Nanobody variants against a Coriobacteriia CdiA domain protein

The target is the tRNA nuclease CdiA C-terminal domain-containing protein from Coriobacteriia.

Target sequence, possibly one domain of the protein: MPETGNIVIQGGVKPWPHELRTAEALAAHDLTVTFLVRKEGEHQSSADVEIDGIEWEMKSPISNNLSNVQKTLRKAAHQSSCIIYDSQRVKNLTDQQIERELRKQAKAFRSIKHVIFVTKKRNLIDIK

Starting nanobody, numbered sequentially along the chain: EVQLLESGGGEVQPGGSLRLSCAASGFNISWRRMSWYRQAPGKQREWVSVITFMGIIEYAESVKGRFTISRDNAKNTLYLQMSSLRAEDTAVYYCARESKQIGEVTILSWGQGTLVTVKP

Structure prediction before any mutation:
Amino acid sequence: MPETGNIVIQGGVKPWPHELRTAEALAAHDLTVTFLVRKEGEHQSSADVEIDGIEWEMKSPISNNLSNVQKTLRKAAHQSSCIIYDSQRVKNLTDQQIERELRKQAKAFRSIKHVIFVTKKRNLIDIK
Amino acid sequence: EVQLLESGGGEVQPGGSLRLSCAASGFNISWRRMSWYRQAPGKQREWVSVITFMGIIEYAESVKGRFTISRDNAKNTLYLQMSSLRAEDTAVYYCARESKQIGEVTILSWGQGTLVTVKP
């Protein structure tokens, strides 16, 4: 049986179903995703996750236009320089269209160090 | 089945160079934190270098500037280029597949090792 990654949930964390689906796609590619306990206060719009000792911001927008890619990356960049973008809930755009826009926008944002794109077919693409 | 097969060890004079290889199978090296460790006779195994899936590279202080870790994703192979070798670099060198969670590193798989001997 091939080894796969894992999903670890710290006590008290309740990931949204779409966050779990993103984590499952990552784990299927031999990554271990840890949902971290959030600090009190701000930034409860998405879960903090750790992969390989680095904190990542996971985004899975509900969208049907390419302009939301830039908005999504801008919001994510306030939380982390390492971003996972999952197109699972993006309607009426192909992963090819989304990939091209992600590469364009991630290049434009100097604060973003890394972007992983999780496709609708649950493949991983290294954007930046 | 995950396998890590090291090669490239041997005997070398001080100041010499060797390149170690670790051929991986059963997983995709490009998405995995990969490392080299070494164990000198009578000593504990020590960390040498790591390359993360994002391509971030770190070295133990004792080898920094002399060793270079790299990978070839098309060949699913990890490398360690060693130069300016010293007697204290004599060890069995191990390739490792690892995970890091909340500051803690776990070794998922070890290779069988390859011996590097630097003559005194």

All structures and binding effects described here are predicted by computation, and none is measured in a laboratory.

1. What happens if the starting nanobody, our first working design, takes Trp31Arg, Ser99Gln and Lys100Arg? Trp31 in CDR1 rests on target Leu124, while in CDR3 Ser99 grazes target Thr32 and Lys100 shares a backbone hydrogen bond with target Gly53. Predicted binding is about unchanged, and the substitutions are not kept. Arg31 touches target Leu31 and Leu124 and forms a salt bridge with Asp126, and Gln99 hydrogen-bonds to Thr32. Arg100 loses the backbone bond, so gains and losses may cancel.

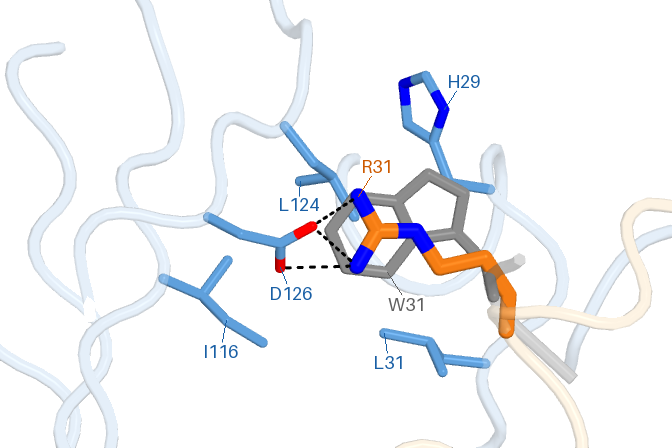
Trp31Arg, with the old side chain gray, the new one orange, and target residues including Leu31, Leu124 and Asp126 blue. Each close-up shows one of several predicted models, with close polar atoms joined by dashes; a bond that most other predictions lack is treated as absent in the text.

2. How does the binder respond to Arg33His and Arg97Lys? Arg33 in CDR1 lies against target Asp52, and Arg97 in CDR3 forms salt bridges with target Glu3 and Asp30. The variant ranks lower, and the model cannot place it reliably. Histidine is mostly neutral and lysine offers fewer hydrogen bonds than arginine, so either could suit these acidic residues less well.

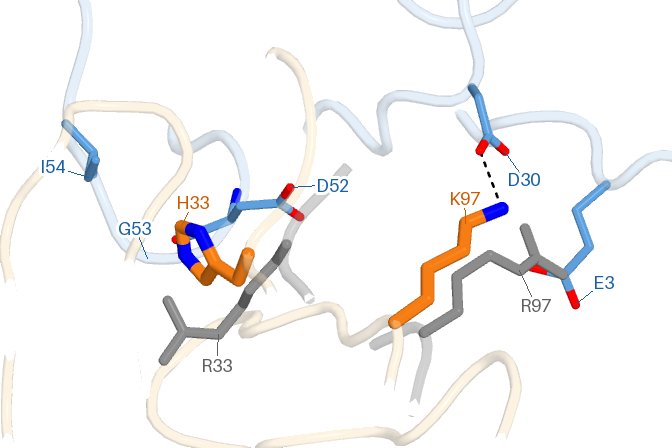
Arg97Lys and Arg33His near target Glu3, Asp30 and Asp52.

3. What if Arg33His comes with Arg97Tyr and Lys100Gly instead? The same acidic partners are involved, along with target Gly53 beside Lys100. Predicted binding is reduced, and no dependable complex emerges. Removing up to three positive charges opposite an acidic surface is a plausible cause.

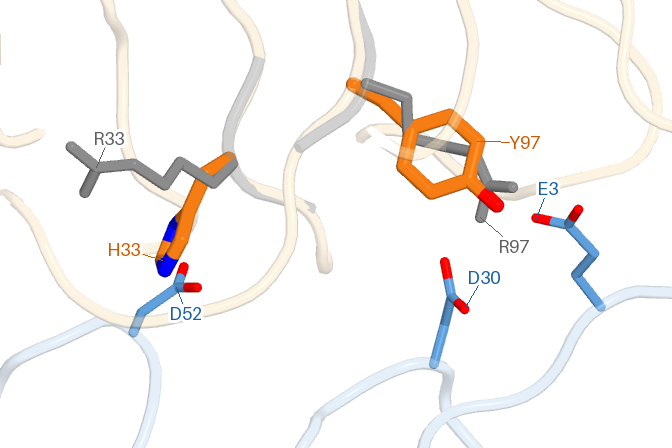
Arg97Tyr and Arg33His, overlaid on the working design's pose, near target Glu3, Asp30 and Asp52.

4. What do two tyrosines, Arg32Tyr and Lys100Tyr, do here? Arg32 in CDR1 holds target Asp30 through a salt bridge and a hydrogen bond to its backbone, and Lys100 meets target Gly53. The pair is predicted to be damaging. With the bound arrangement uncertain, we can suspect the loss of the Asp30 bonds but cannot separate the two substitutions.

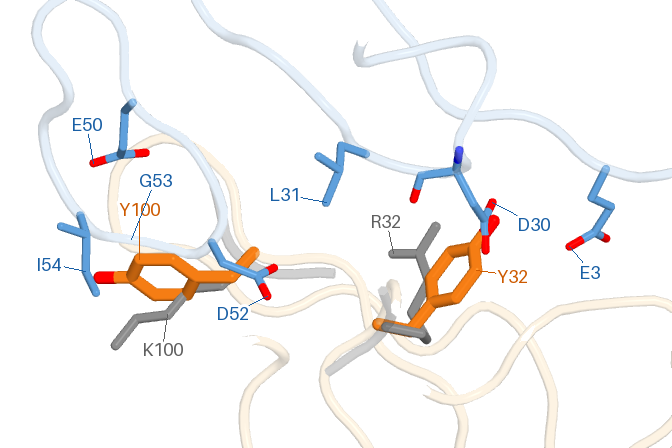
Arg32Tyr and Lys100Tyr, overlaid on the working design's pose, near target Asp30, Asp52 and Gly53.

5. What would you expect from Phe53Asp with Ser99Ile? Phe53 in CDR2 nestles among target Leu31, Ile51, Asp52, Trp56 and Ile116, whereas Ser99 only brushes target Thr32. By the model, this variant is less likely to bind, and its position is unresolved. A carboxylate probably fits poorly in a largely hydrophobic patch that already has an aspartate beside it.

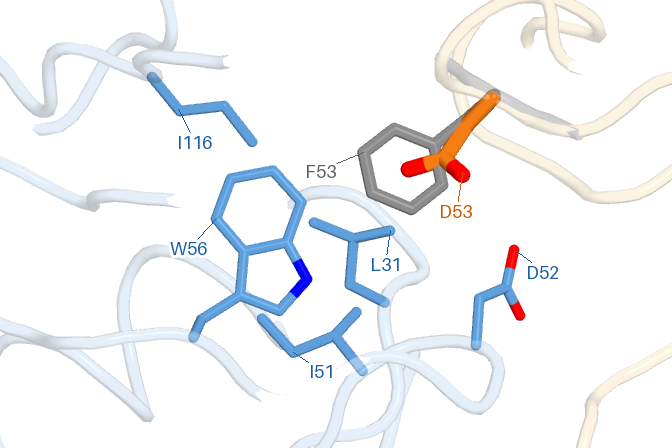
Phe53Asp, overlaid on the working design's pose, among target Leu31, Ile51, Asp52, Trp56 and Ile116.

6. How about Arg32Ser, Arg33Leu and Phe53Tyr together? The arginines contact target Asp30 and Asp52 respectively, and Phe53 occupies the hydrophobic patch. The combination is predicted to impair binding and yields no trustworthy structure. Two charges go and a hydroxyl is added in nonpolar surroundings, and any of these changes could be responsible.

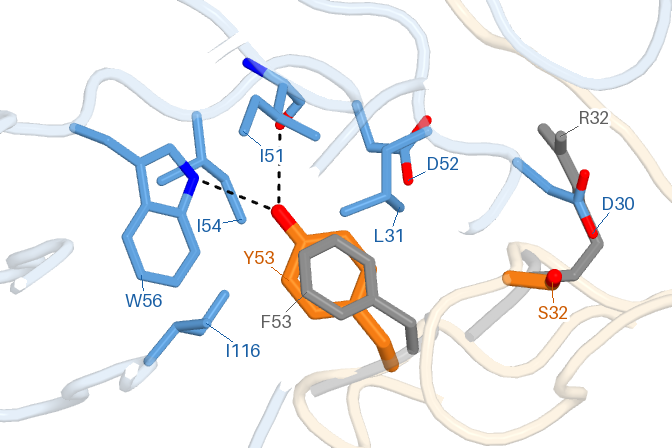
Phe53Tyr and Arg32Ser with target residues including Asp30, Ile51 and Trp56.

7. Where does a variant with Arg33Asn and Lys100Asn land? The original residues touch Asp52 and Gly53, neighbours in a target loop. It ranks lower, without a clear docking position. Asparagine is short and neutral, so it may lack the reach or the charge to engage that loop.

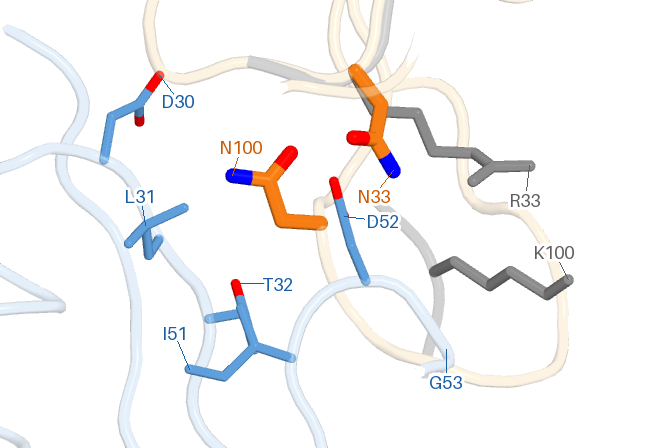
Lys100Asn and Arg33Asn, overlaid on the working design's pose, near target Asp52 and Gly53.

8. And if Arg33Asn is combined with Gly103Gln and Ser109Arg? Arg33 leans on target Asp52, while Gly103 and Ser109 in CDR3 scarcely reach target Glu50 and Glu3. Predicted binding is reduced, and the new contacts cannot be read with confidence. Net charge is preserved, which suggests that the location of a charge matters, or that position 103 needs glycine's flexibility.

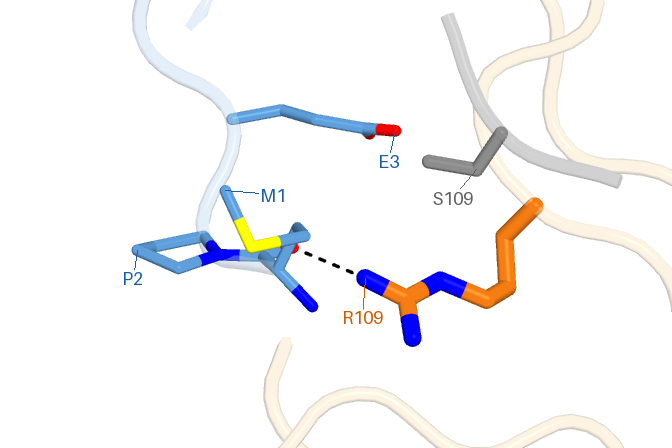
Ser109Arg beside target Met1, Pro2 and Glu3.

9. What does Phe53Arg do on its own? The ring it replaces touches four hydrophobic target residues as well as the acidic Asp52. The substitution is predicted to be damaging, and the model settles on no convincing complex. Any attraction to Asp52 apparently fails to repay the cost of putting a charge where the ring sits.

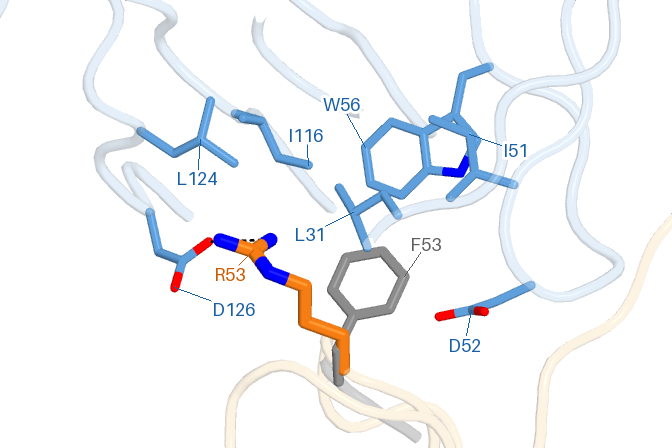
Phe53Arg among target residues including Leu31, Asp52, Trp56 and Ile116.

10. What follows when Trp31Ile exchanges one hydrophobic residue for another? Trp31 lies on Leu124, in a strand of the target. The variant is less likely to bind, by the model, and has no reliable placement. Hydrophobicity alone seems insufficient here, perhaps because the short, branched isoleucine cannot reach as far as tryptophan or arginine.

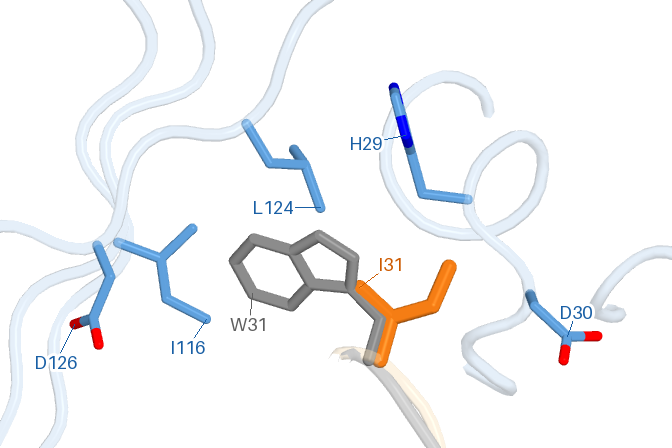
Trp31Ile, overlaid on the working design's pose, near target His29, Ile116 and Leu124.

11. How do Phe53Ala and Gly103Asn fare? Phe53 fills the patch around target Trp56, and Gly103 makes glancing contact with target Glu50. Together they rank lower and leave the binding geometry in doubt. Alanine's methyl group probably leaves much of the patch uncovered, although Asn103 may also contribute.

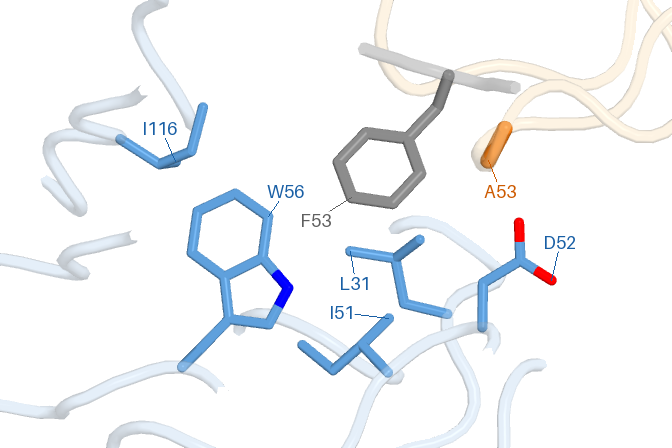
Phe53Ala among target Leu31, Ile51, Asp52, Trp56 and Ile116.

12. What if Trp31Arg is paired with Lys100Asn? These positions face target Leu124 and Gly53 respectively. Predicted binding is reduced, with no well-defined complex. Since Arg31 is tolerated in the first variant, its effect may depend on its companions there, or Asn100 may carry the penalty here.

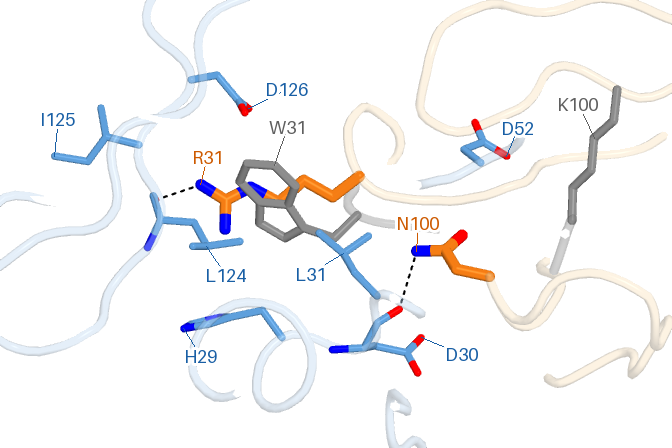
Trp31Arg and Lys100Asn with target residues including Asp52, Leu124 and Asp126.

13. What comes of Gly26Pro with Met54Leu? Gly26 in CDR1 has no consistent partner, and Met54 in CDR2 touches target Ile54, Trp56 and His114. Predicted binding is improved, and this variant becomes the working design. Pro26 meets target Pro2, while Leu54 keeps Trp56 and His114 but gives up Ile54, and binder Arg97 stops packing against target Glu3. Both new residues are less flexible than the old ones, which may lower the cost of binding, but neither can be credited alone.

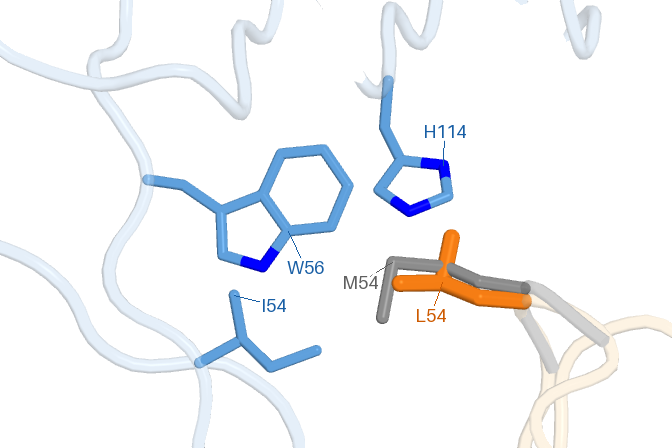
Met54Leu beside target Ile54, Trp56 and His114.

14. From there, what do Trp31Arg, Leu54Met and Ile102Gly do? Trp31 now touches target Leu31, Ile116 and Leu124, and Leu54 touches target Trp56 and His114. Ile102 in CDR3 rests on target Gln10 and Thr34, its backbone hydrogen-bonded to Glu50. The variant ranks far lower and cannot be docked with confidence. Disturbing three nonpolar side chains at once may explain the size of the drop.

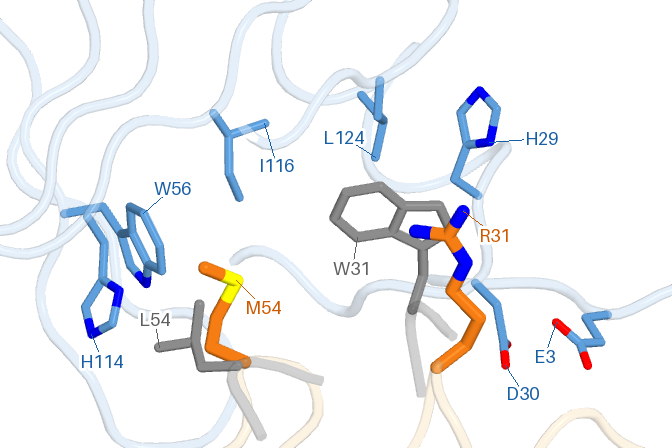
Trp31Arg and Leu54Met near target Trp56, His114, Ile116 and Leu124.

15. How would you rank Phe27Leu, Arg32Ser and Leu108Gly together? Phe27 in CDR1 skims target Pro2, Glu3 and Asp30, Arg32 has its salt bridge to Asp30, and Leu108 in CDR3 makes no lasting contact. Predicted binding is greatly improved, and all three join the working design. Leu27 lies against target Met1 and Asp30, and Ser32 hydrogen-bonds to Asp30. Binder Trp31 gains target Ile125, while Arg33 and Gln101 lose their packing against target Asp52 and Thr32. Smaller side chains may let CDR1 seat more snugly, though the contacts do not reveal which substitution matters most.

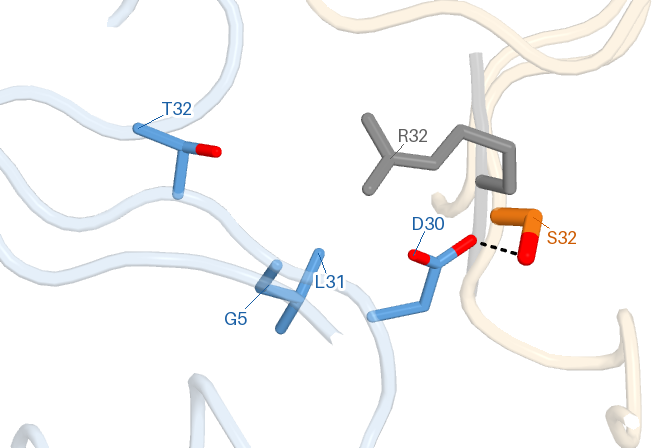
Arg32Ser near target Gly5, Asp30, Leu31 and Thr32.

16. What does Lys100Tyr do by itself? In the present working design, Lys100 lies against target Asp52. The substitution is predicted to be advantageous and is carried forward. Tyr100 covers both Asp52 and Gly53, plausibly because a flat ring fits well over the backbone that glycine leaves exposed. This points to Arg32Tyr as the liability in the fourth variant, although the surrounding sequence differs.

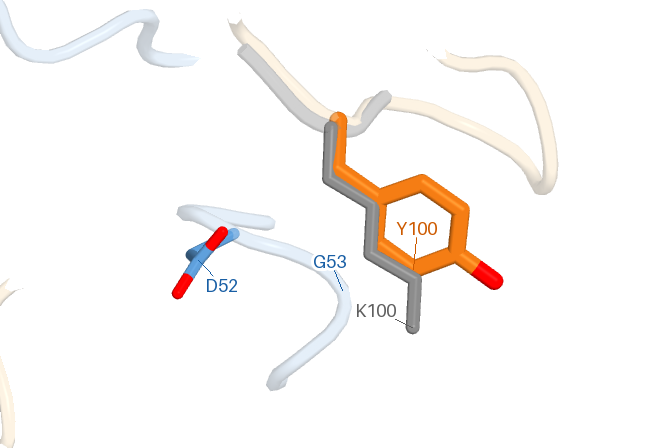
Lys100Tyr beside target Asp52 and Gly53.

17. What happens when Ser99Trp enlarges one side chain and Ile102Val trims another? Ser99 hardly reaches target Thr32, and Ile102 contacts target Gln10, Thr34 and Glu50. The pair is predicted to be tolerated, ranking about level, so the working design stands. Trp99 touches target Pro2, Gly5 and Thr32 and hydrogen-bonds to Thr32 and the Asp30 backbone, and binder Arg97 gains bonds to the backbone of target Pro2 and Glu3. Val102 keeps only its backbone bond to Glu50, and binder Leu27 loses contacts with target Thr4 and Asp30, which may offset the gains.

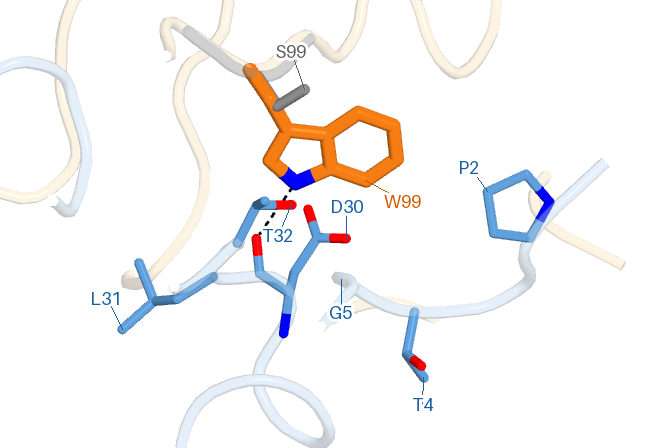
Ser99Trp among target residues including Pro2, Gly5, Asp30 and Thr32.

18. What is the effect of Ser32Asn with Gly103Tyr? Ser32 hydrogen-bonds to target Asp30, and Gly103 just brushes target Glu50. By the model, the variant is far less likely to bind, and no credible bound structure appears. Asparagine may crowd Asp30, or tyrosine may distort CDR3 where glycine lets it bend.

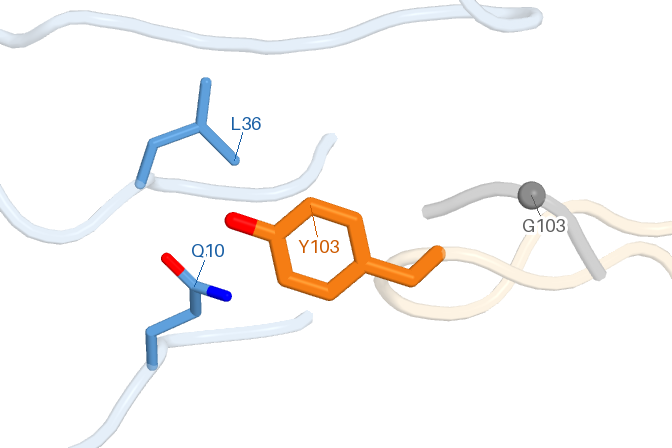
Gly103Tyr, overlaid on the working design's pose, near target Gln10 and Leu36.

The best design overall is variant 16, which carries Gly26Pro, Phe27Leu, Arg32Ser, Met54Leu, Lys100Tyr and Leu108Gly. It ranks far higher than the start, and its interface is predicted with confidence.

Its sequence: EVQLLESGGGEVQPGGSLRLSCAASPLNISWSRMSWYRQAPGKQREWVSVITFLGIIEYAESVKGRFTISRDNAKNTLYLQMSSLRAEDTAVYYCARESYQIGEVTIGSWGQGTLVTVKP

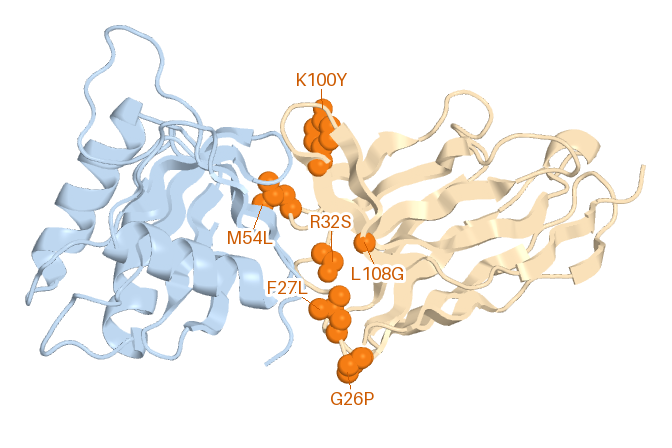
The whole final complex, with the target pale blue, the binder pale orange and the side chains that differ from the start as orange spheres.

So what does this target want from a binder? The predictions favor two aromatic anchors. Binder Phe53 sits among target Leu31, Ile51, Asp52, Trp56 and Ile116, and binder Trp31 spreads over target His29, Ile116 and Leu124 through Asp126. Around them, the favored design places Leu54 on target Trp56 and His114, Leu27 on target Thr4 and Asp30, and Ile102 on target Gln10 and Thr34, with a backbone bond to Glu50. Tyrosine at binder position 100, over target Asp52 and Gly53, is the only predicted gain traced to a single substitution.

The predictions also favor well-placed partners for the target's acidic loops. Target Asp30 takes a hydrogen bond from the small Ser32 and a salt bridge from Arg97, and target Asp52 forms a salt bridge with Arg33 in the final complex. Binder Gln101 adds a hydrogen bond to target Thr34. Ser32 appears in both a higher-ranked and a lower-ranked variant, so it is best taken together with its companions.

Most directly, the predictions argue against arginine at binder position 53 and isoleucine at 31. Every other variant that replaces Phe53, or that replaces Arg33, Arg97 or Gly103, also ranks lower, although those substitutions always come in combination. Added contacts at position 99 bring no net predicted gain in variants that give up contacts elsewhere.